# Mutating a minibinder against a SnoaL-like polyketide cyclase

The target is a SnoaL-like polyketide cyclase, or possibly one domain of it, from the Erysiphaceae, the powdery mildew fungi.

Target sequence: MVKNFYSPSSHKTTFLAYIEALNTHKPQTSTLDLSNYMHSELTVNNETYTLSEYETSLLKLMNAASDFHISVQKLVVEGPTVATRFLVTCTPEKQYMGYPPNGKRIEYAEHVFYRFNGTKCCEISALIDIRAVKRQLGDK

The starting binder, a 65-residue helical miniprotein: EKSVSDIDLSSNEMISLIFTMAMADMIKNLPKSDSEEAKAKKERLKKRMKKMSPNQKLFLKILLS

Structure prediction before any mutation:
């Protein structure tokens, strides 16, 4: 059996480490450091953000639900691009995406493309199944 | 206070709003001191606000009202 020495895509390894960092983030922590995975500036859906703005946005979302979890359901890597479908599950205890909590455990899909420049991500293109979020949280 | 759940948003608009909500929190938590660190933080936020899209500026106005 011929063994490949390492995954030929360091981007896959970095992406999975990024997801693990999010999934093991401790609730109520005041900081989130993604500098090992992301450039100091990145675009999200064609809008430019500093890494600090990106970290703050994710942290606010993750701290709203102590059981926040991302399950990677599909992953494709081609060149500098990681394309994924993941399922987010959580039970919000605070405002989540602008919706008040209702005690329900929710789940929703995201389709996300990450583009790497060097060893770090510089561009994110994301679609969130917002109708699923609205259906599960918008009914009080 | 107005809730975002009362607004029908696309996926793209929701993602932009998530970032704008974080910006609103940073503005609300600006230190009141005149320290050099506080002045630098205010200048970075002012500079970032000038780069916001029209939709982000509208969302920010709603969130801070």
């Amino acid at each position: 059996m011929v063994k490949n020495f390492y995954s030929p895509s360091s981007h896959k390894t970095t992406f999975l480490a990024y997801i693990e960092a999010l999934n093991t983030h401790k609730p109520q922590t005041s900081t989130l450091d993604l500098s090992n995975y992301m450039h100091s500036e990145l675009t999200v859906n064609n809008e430019t953000y500093t890494l600090s703005e990106y970290e703050t946005s994710l942290l606010k979302l993750m701290n709203a639900a102590s059981d926040f979890h991302i399950s990677v359901q599909k992953l494709v890597v081609e060149g500098p691009t990681v394309a994924t479908r993941f399922l987010v599950t959580c039970t919000p205890e605070k405002q989540y995406m602008g919706y008040p909590p209702n005690g329900k455990r929710i789940e929703y899909a995201e389709h996300v493309f990450y583009r790497f420049n060097g060893t770090k991500c510089c561009e994110i293109s994301a679609l969130i199944d917002i109708r699923a979020v609205k259906r599960q949280l918008g009914d009080k | 206070e107005k809730s975002v759940s009362d607004i029908d948003l696309s996926s793209n608009e929701m993602i932009s709003l998530i970032f704008t909500m974080a910006m609103a929190d940073m503005i609300k938590n600006l230190p009141k001191s005149d320290s050099e660190e506080a002045k630098a933080k205010k200048e970075r936020l002012k500079k970032r606000m000038k780069k916001m899209s029209p939709n982000q500026k509208l969302f920010l106005k709603i969130l801070l009202s």

The target site combines strand residues (including V44, Y49 and A126 to I128), a helical face from E53 to K60, another bearing I130 and K134, and a loop from Q95 to P100. The binder lays its first helix across this surface.

All structures and effects described here are computed predictions, not measurements, and real binding may differ. Each candidate is made from and compared with the reference, the best design so far. Mutations are always in the binder.

## S11A and I15L

Binder S11 rests against target L127 and hydrogen-bonds to the I128 backbone, while I15 contacts target A126 and I128. With both replaced, predicted affinity is lower. No reliable pose emerges; the missing hydroxyl or the altered branching could be responsible.

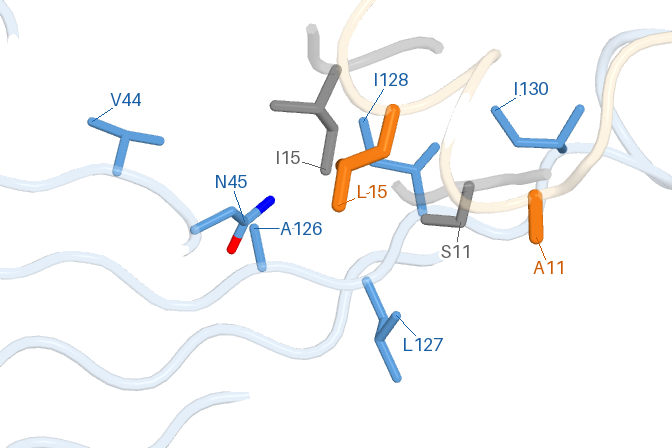
S11A and I15L, with old side chains gray, new ones orange, and target residues including A126, L127 and I128 blue. Here and below, any dashes link polar atoms that lie close in one sampled model; the description keeps to bonds found in a majority of the models.

## L9Y and S11W

Binder L9 only grazes target I130, whereas S11 sits against the target strand at L127 and I128. This candidate is expected to be a weaker binder. Its placement is uncertain, but tryptophan may be too large for the space serine occupies.

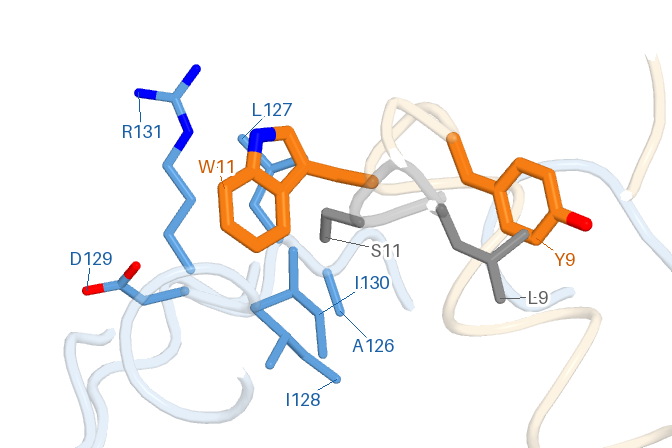
L9Y and S11W beside the target segment from A126 to R131.

## I15K and D25E

Binder I15 lies on target A126 and I128, and D25 forms a salt bridge with target K60. The predicted effect is negative, and no dependable complex results. Glutamate preserves the charge, so lysine on a nonpolar patch is the likelier cause.

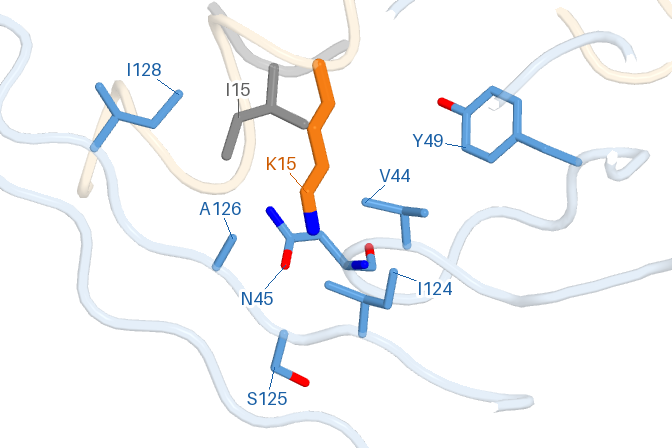
I15K, overlaid on the reference pose, near target V44, A126 and I128.

## F19V

The ring of binder F19 nestles among target V44, Y49, E53, Y54 and S57. Valine is predicted to be deleterious, leaving the starting design as the reference. The model cannot place this candidate securely, and the smaller side chain presumably leaves the hollow underfilled.

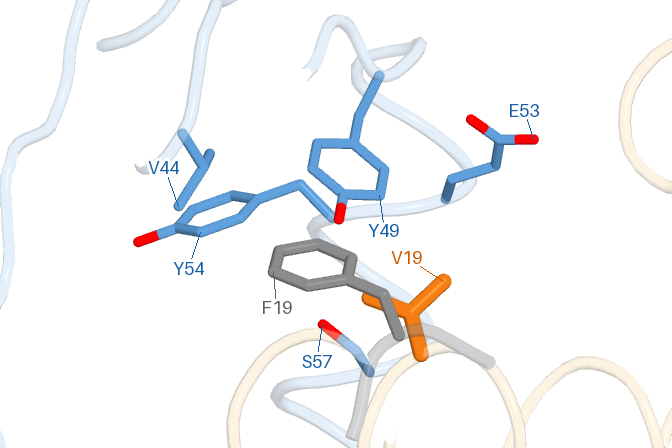
F19V among target V44, Y49, E53, Y54 and S57.

## F19V and M26Q

The same truncation of F19 now accompanies a mutation of M26, which scarcely reaches target E53. Predicted affinity is much higher, and this candidate becomes the reference.

V19 touches only target Y49, but Q26 hydrogen-bonds to target S52 and T56 and packs against T56. The binder's S5 also gains a backbone hydrogen bond with target K134. Only M26Q separates this candidate from the previous one, so it earns the credit, probably because an amide can pair with hydroxyls that methionine serves poorly.

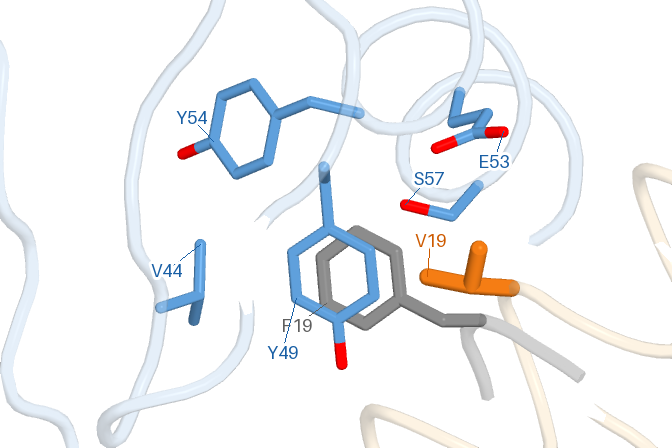
F19V in the double mutant, with target Y49, E53 and S57.

## L9E and N12S

Binder L9 brushes target I130, and N12 leans on target N45. By the model, the candidate is much less likely to bind. Without a credible pose, the added charge cannot be separated from the shortened reach toward N45.

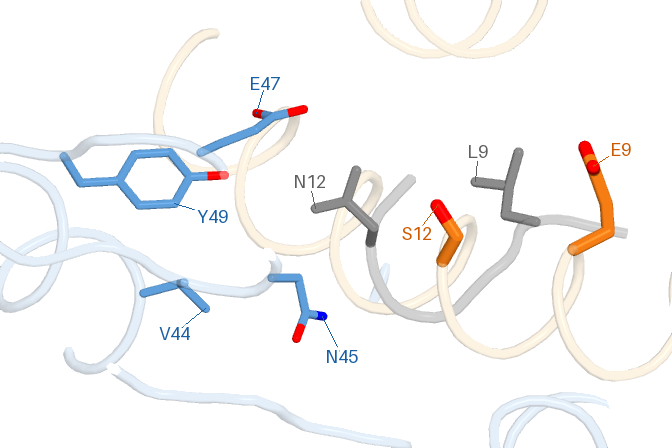
L9E and N12S on the reference pose, with target V44, N45, E47 and Y49.

## S10T and R48M

Binder S10 makes marginal contact with target I130. R48 forms a salt bridge with target E47 and both packs against and hydrogen-bonds to Y49. The pair is predicted to be beneficial and is carried forward.

T10 has no persistent partner, M48 lies against target E53, and binder R44 gains a hydrogen bond to the target T48 backbone, although Q26 loses its bond to target S52. Repacking of the second helix may outweigh the lost polar contacts, but neither mutation is tested alone.

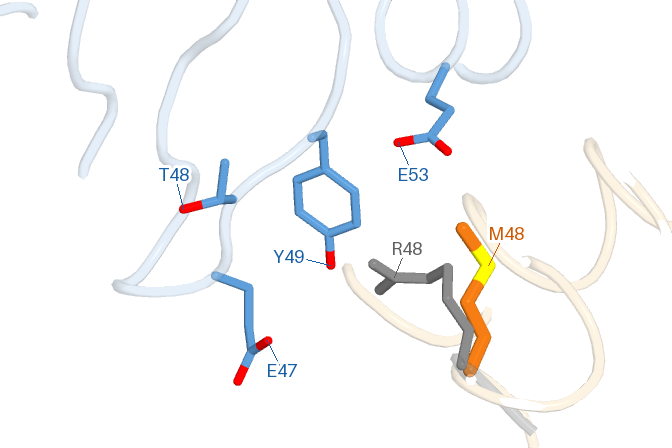
R48M beside target E47, T48, Y49 and E53.

## F59N and L63T

In the binder's third helix, F59 covers target G98 and Y99, and L63 also meets G98. The predicted effect is strongly negative, with no settled pose. Glycine leaves the loop backbone accessible, and smaller polar residues probably cover it poorly.

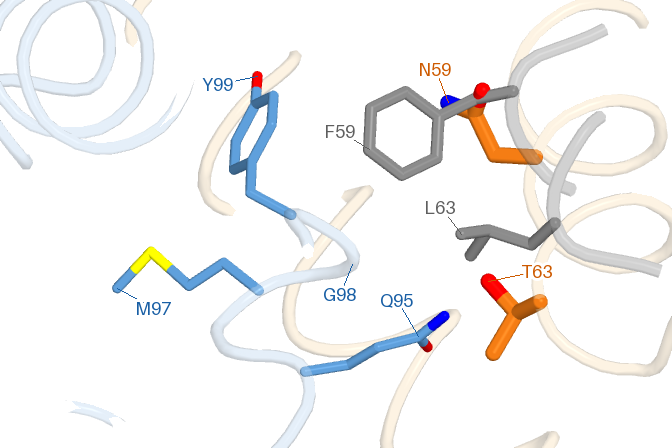
F59N and L63T on the reference pose, facing target Q95, M97, G98 and Y99.

## V19F and M48E

Binder V19 touches target Y49, and M48 touches target E53. This combination is expected to be a much weaker binder. No trustworthy complex is found, but glutamate near the target's acidic E47 and E53 could be repelled.

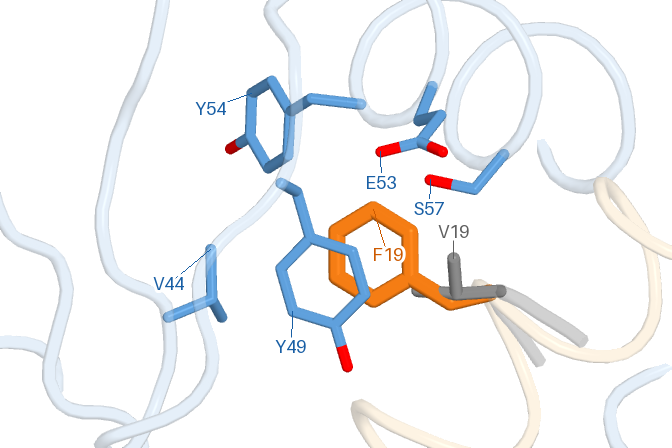
V19F in the double mutant, with target V44, Y49 and Y54.

## D8W

Binder D8 forms a salt bridge with target K134. Predicted affinity is far lower with tryptophan. Its position is unresolved; the likely costs are the lost charge pair and the added bulk.

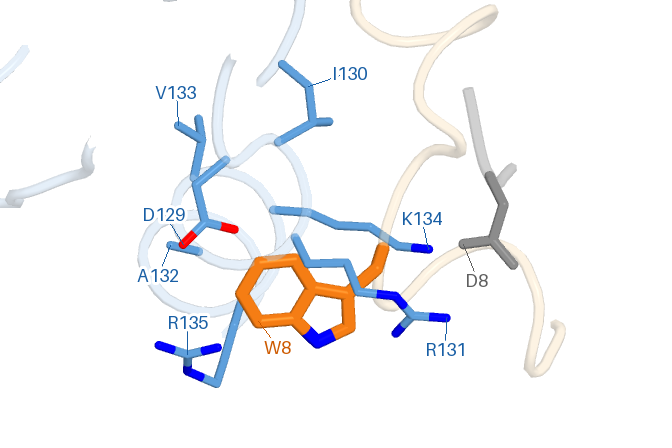
D8W superimposed on the reference pose near target I130, R131 and K134.

## I7W and L63Q

Binder I7 skims target Y99 and K134, while L63 rests on target G98. Together the mutations are predicted to be strongly deleterious.

W7 hardly reaches K134, and Q63 shifts to Y99. Binder V4 and M14 lose their contacts with Y99, and S5 its bond to K134, suggesting that packing around the binder's N-terminal loop is disturbed.

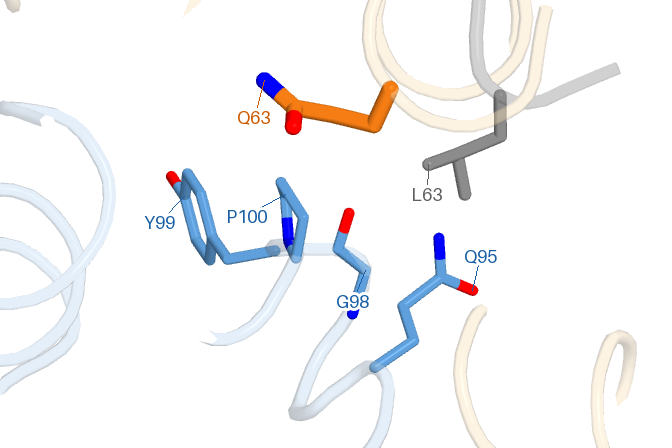
L63Q beside target Q95, G98, Y99 and P100.

## V19F

This candidate changes only V19, whose partner is target Y49. It is expected to be a stronger binder and becomes the reference.

The ring again contacts target V44, Y49, E53, Y54 and S57, and binder M48 moves from E53 to Y49. Fuller packing probably explains the gain. The comparison also isolates M48E as the harmful part of the earlier pair, and shows that F19V was a cost carried along with M26Q.

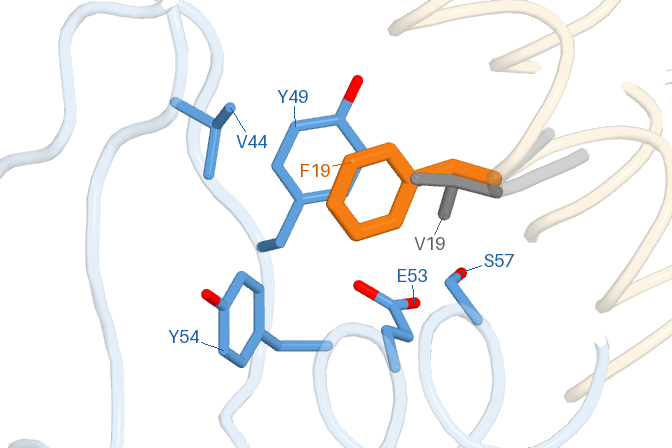
V19F among target V44, Y49, E53, Y54 and S57.

## N12D and I15V

Binder N12 hydrogen-bonds to target N45, and I15 spans target A126 and I128. The mutations are predicted to be about neutral and are not kept. D12 retains the hydrogen bond and V15 still meets I128, so these conservative changes seem to preserve what matters.

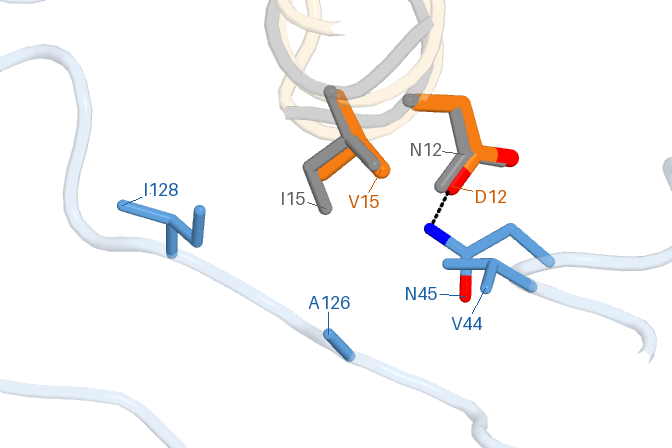
N12D and I15V with target V44, N45, A126 and I128.

## S5Y and I15V

Binder S5 makes a backbone hydrogen bond with target K134; I15 contacts target A126 and I128. The model makes this candidate far less likely to bind and gives it no clear pose. Since I15V is tolerated alongside N12D, suspicion falls on the bulky tyrosine.

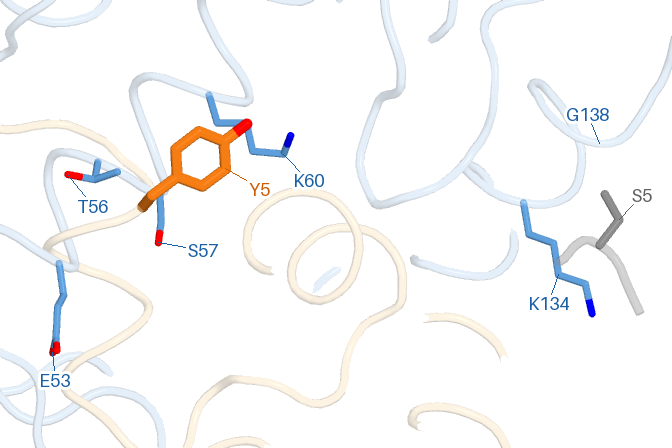
S5Y overlaid on the reference pose, with target residues including K134 and G138.

## S5W and F19Y

Binder S5 bonds through the backbone to target K134, and F19 fills the hollow by target Y49 and Y54. Predicted affinity is much lower, and the binding mode is undetermined. Tryptophan may distort the binder's loop, or the tyrosine hydroxyl may be buried without a partner.

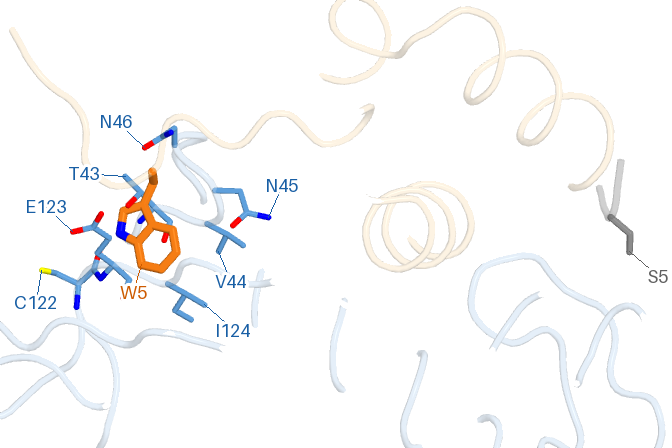
S5W laid onto the reference pose, with target residues including V44, N45 and I124.

## F19Y and F59Y

Each ring gains a hydroxyl: F19 beside target Y49 and Y54, and F59 over target G98 and Y99. The predicted effect is strongly negative, with no convincing pose. Both candidates containing F19Y fare badly, which suggests an intolerant hollow, although the mutation is never isolated.

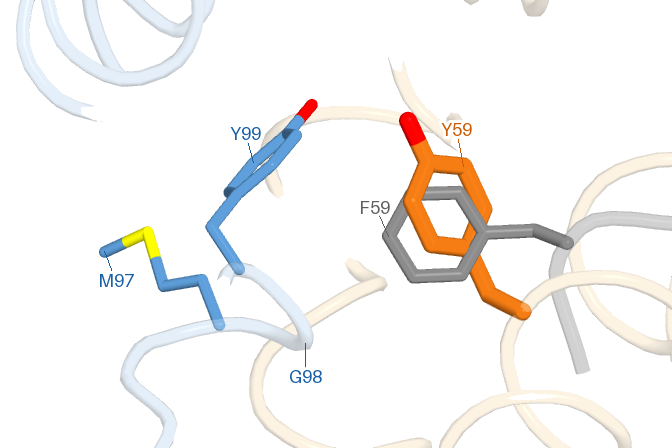
F59Y on the reference pose beside target M97, G98 and Y99.

## D25W and L63M

Binder D25 pairs with target K60, and L63 contacts target G98. The result is expected to be a far weaker binder. It cannot be placed reliably, but removing the salt bridge seems a greater disruption than exchanging leucine for methionine.

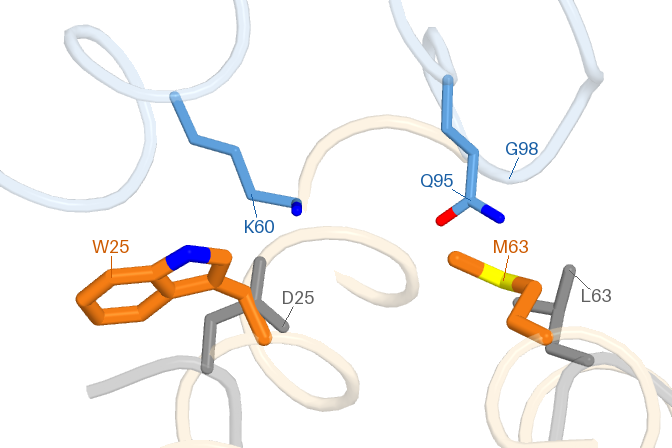
D25W and L63M on the reference pose, with target K60, Q95 and G98.

## V4Y and M14W

Binder V4 touches target Y99, and M14 fits among target M97, Y99 and I130. Enlarging both is predicted to be strongly deleterious.

W14 keeps the same partners and Y4 adds target P100. However, binder M21 loses target M97 and G98, and Q26 no longer packs against target T56. The extra bulk may lever the first helix away farther along its length.

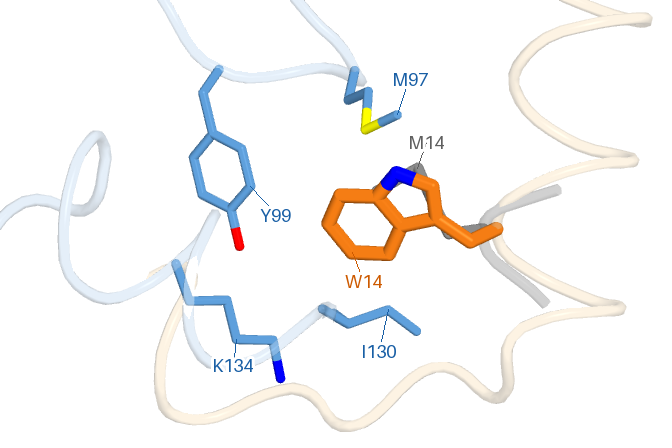
M14W among target M97, Y99, I130 and K134.

## L9F

Binder L9 lies at the fringe of target I130. With phenylalanine, predicted affinity is far lower.

F9 remains peripheral, but other contacts rearrange. Despite some new packing, binder D8 loses its salt bridge to target K134, S11 leaves target L127, and M14 leaves target M97. Leucine may help shape the binder's loop, consistent with the losses in candidates containing L9Y and L9E.

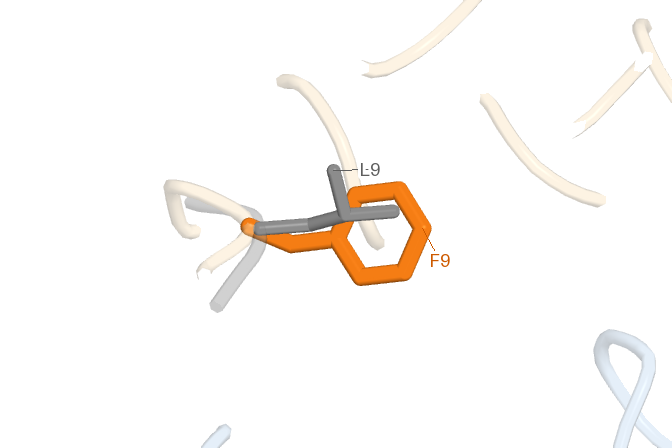
L9F, with no target residue close enough to be drawn.

## The design with S10T, M26Q and R48M

The best design is the reference obtained by restoring F19 alone. It differs from the start by S10T, M26Q and R48M, has a confidently modelled interface, and is expected to be a much stronger binder.

Final sequence: EKSVSDIDLTSNEMISLIFTMAMADQIKNLPKSDSEEAKAKKERLKKMMKKMSPNQKLFLKILLS

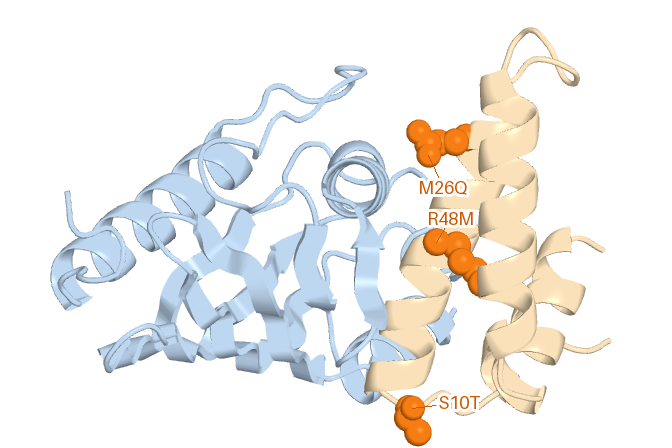
The final complex, with the target pale blue, the binder pale orange, and the side chains changed by S10T, M26Q and R48M as orange spheres.

## What the target wants from a binder

The predictions favor a first helix with a closely fitted nonpolar face: phenylalanine at 19 between target V44, Y49 and Y54, a branched aliphatic residue at 15 against target I128, and methionine at 14 by target M97 and I130. From the third helix, hydrophobic F59 and L63 cover the target loop at G98.

Around this core they favor matched polar groups. Glutamine at binder position 26, bonded to target T56, gives the clearest gain. A small hydroxyl at 11 meets the target I128 backbone, asparagine or aspartate at 12 meets target N45, and acids at 8 and 25 pair with target K134 and K60.

The predictions disfavor glutamate at binder position 48, near the target's acidic residues, and large aromatics at 8 and 9. Paired mutations argue less directly against bulk at 4, 5, 7, 11, 14 and 25, charge at 15, and polar groups at 19, 59 and 63. Even where the binder's N-terminal loop hardly meets the target, the modelled interface favors leaving its shape intact.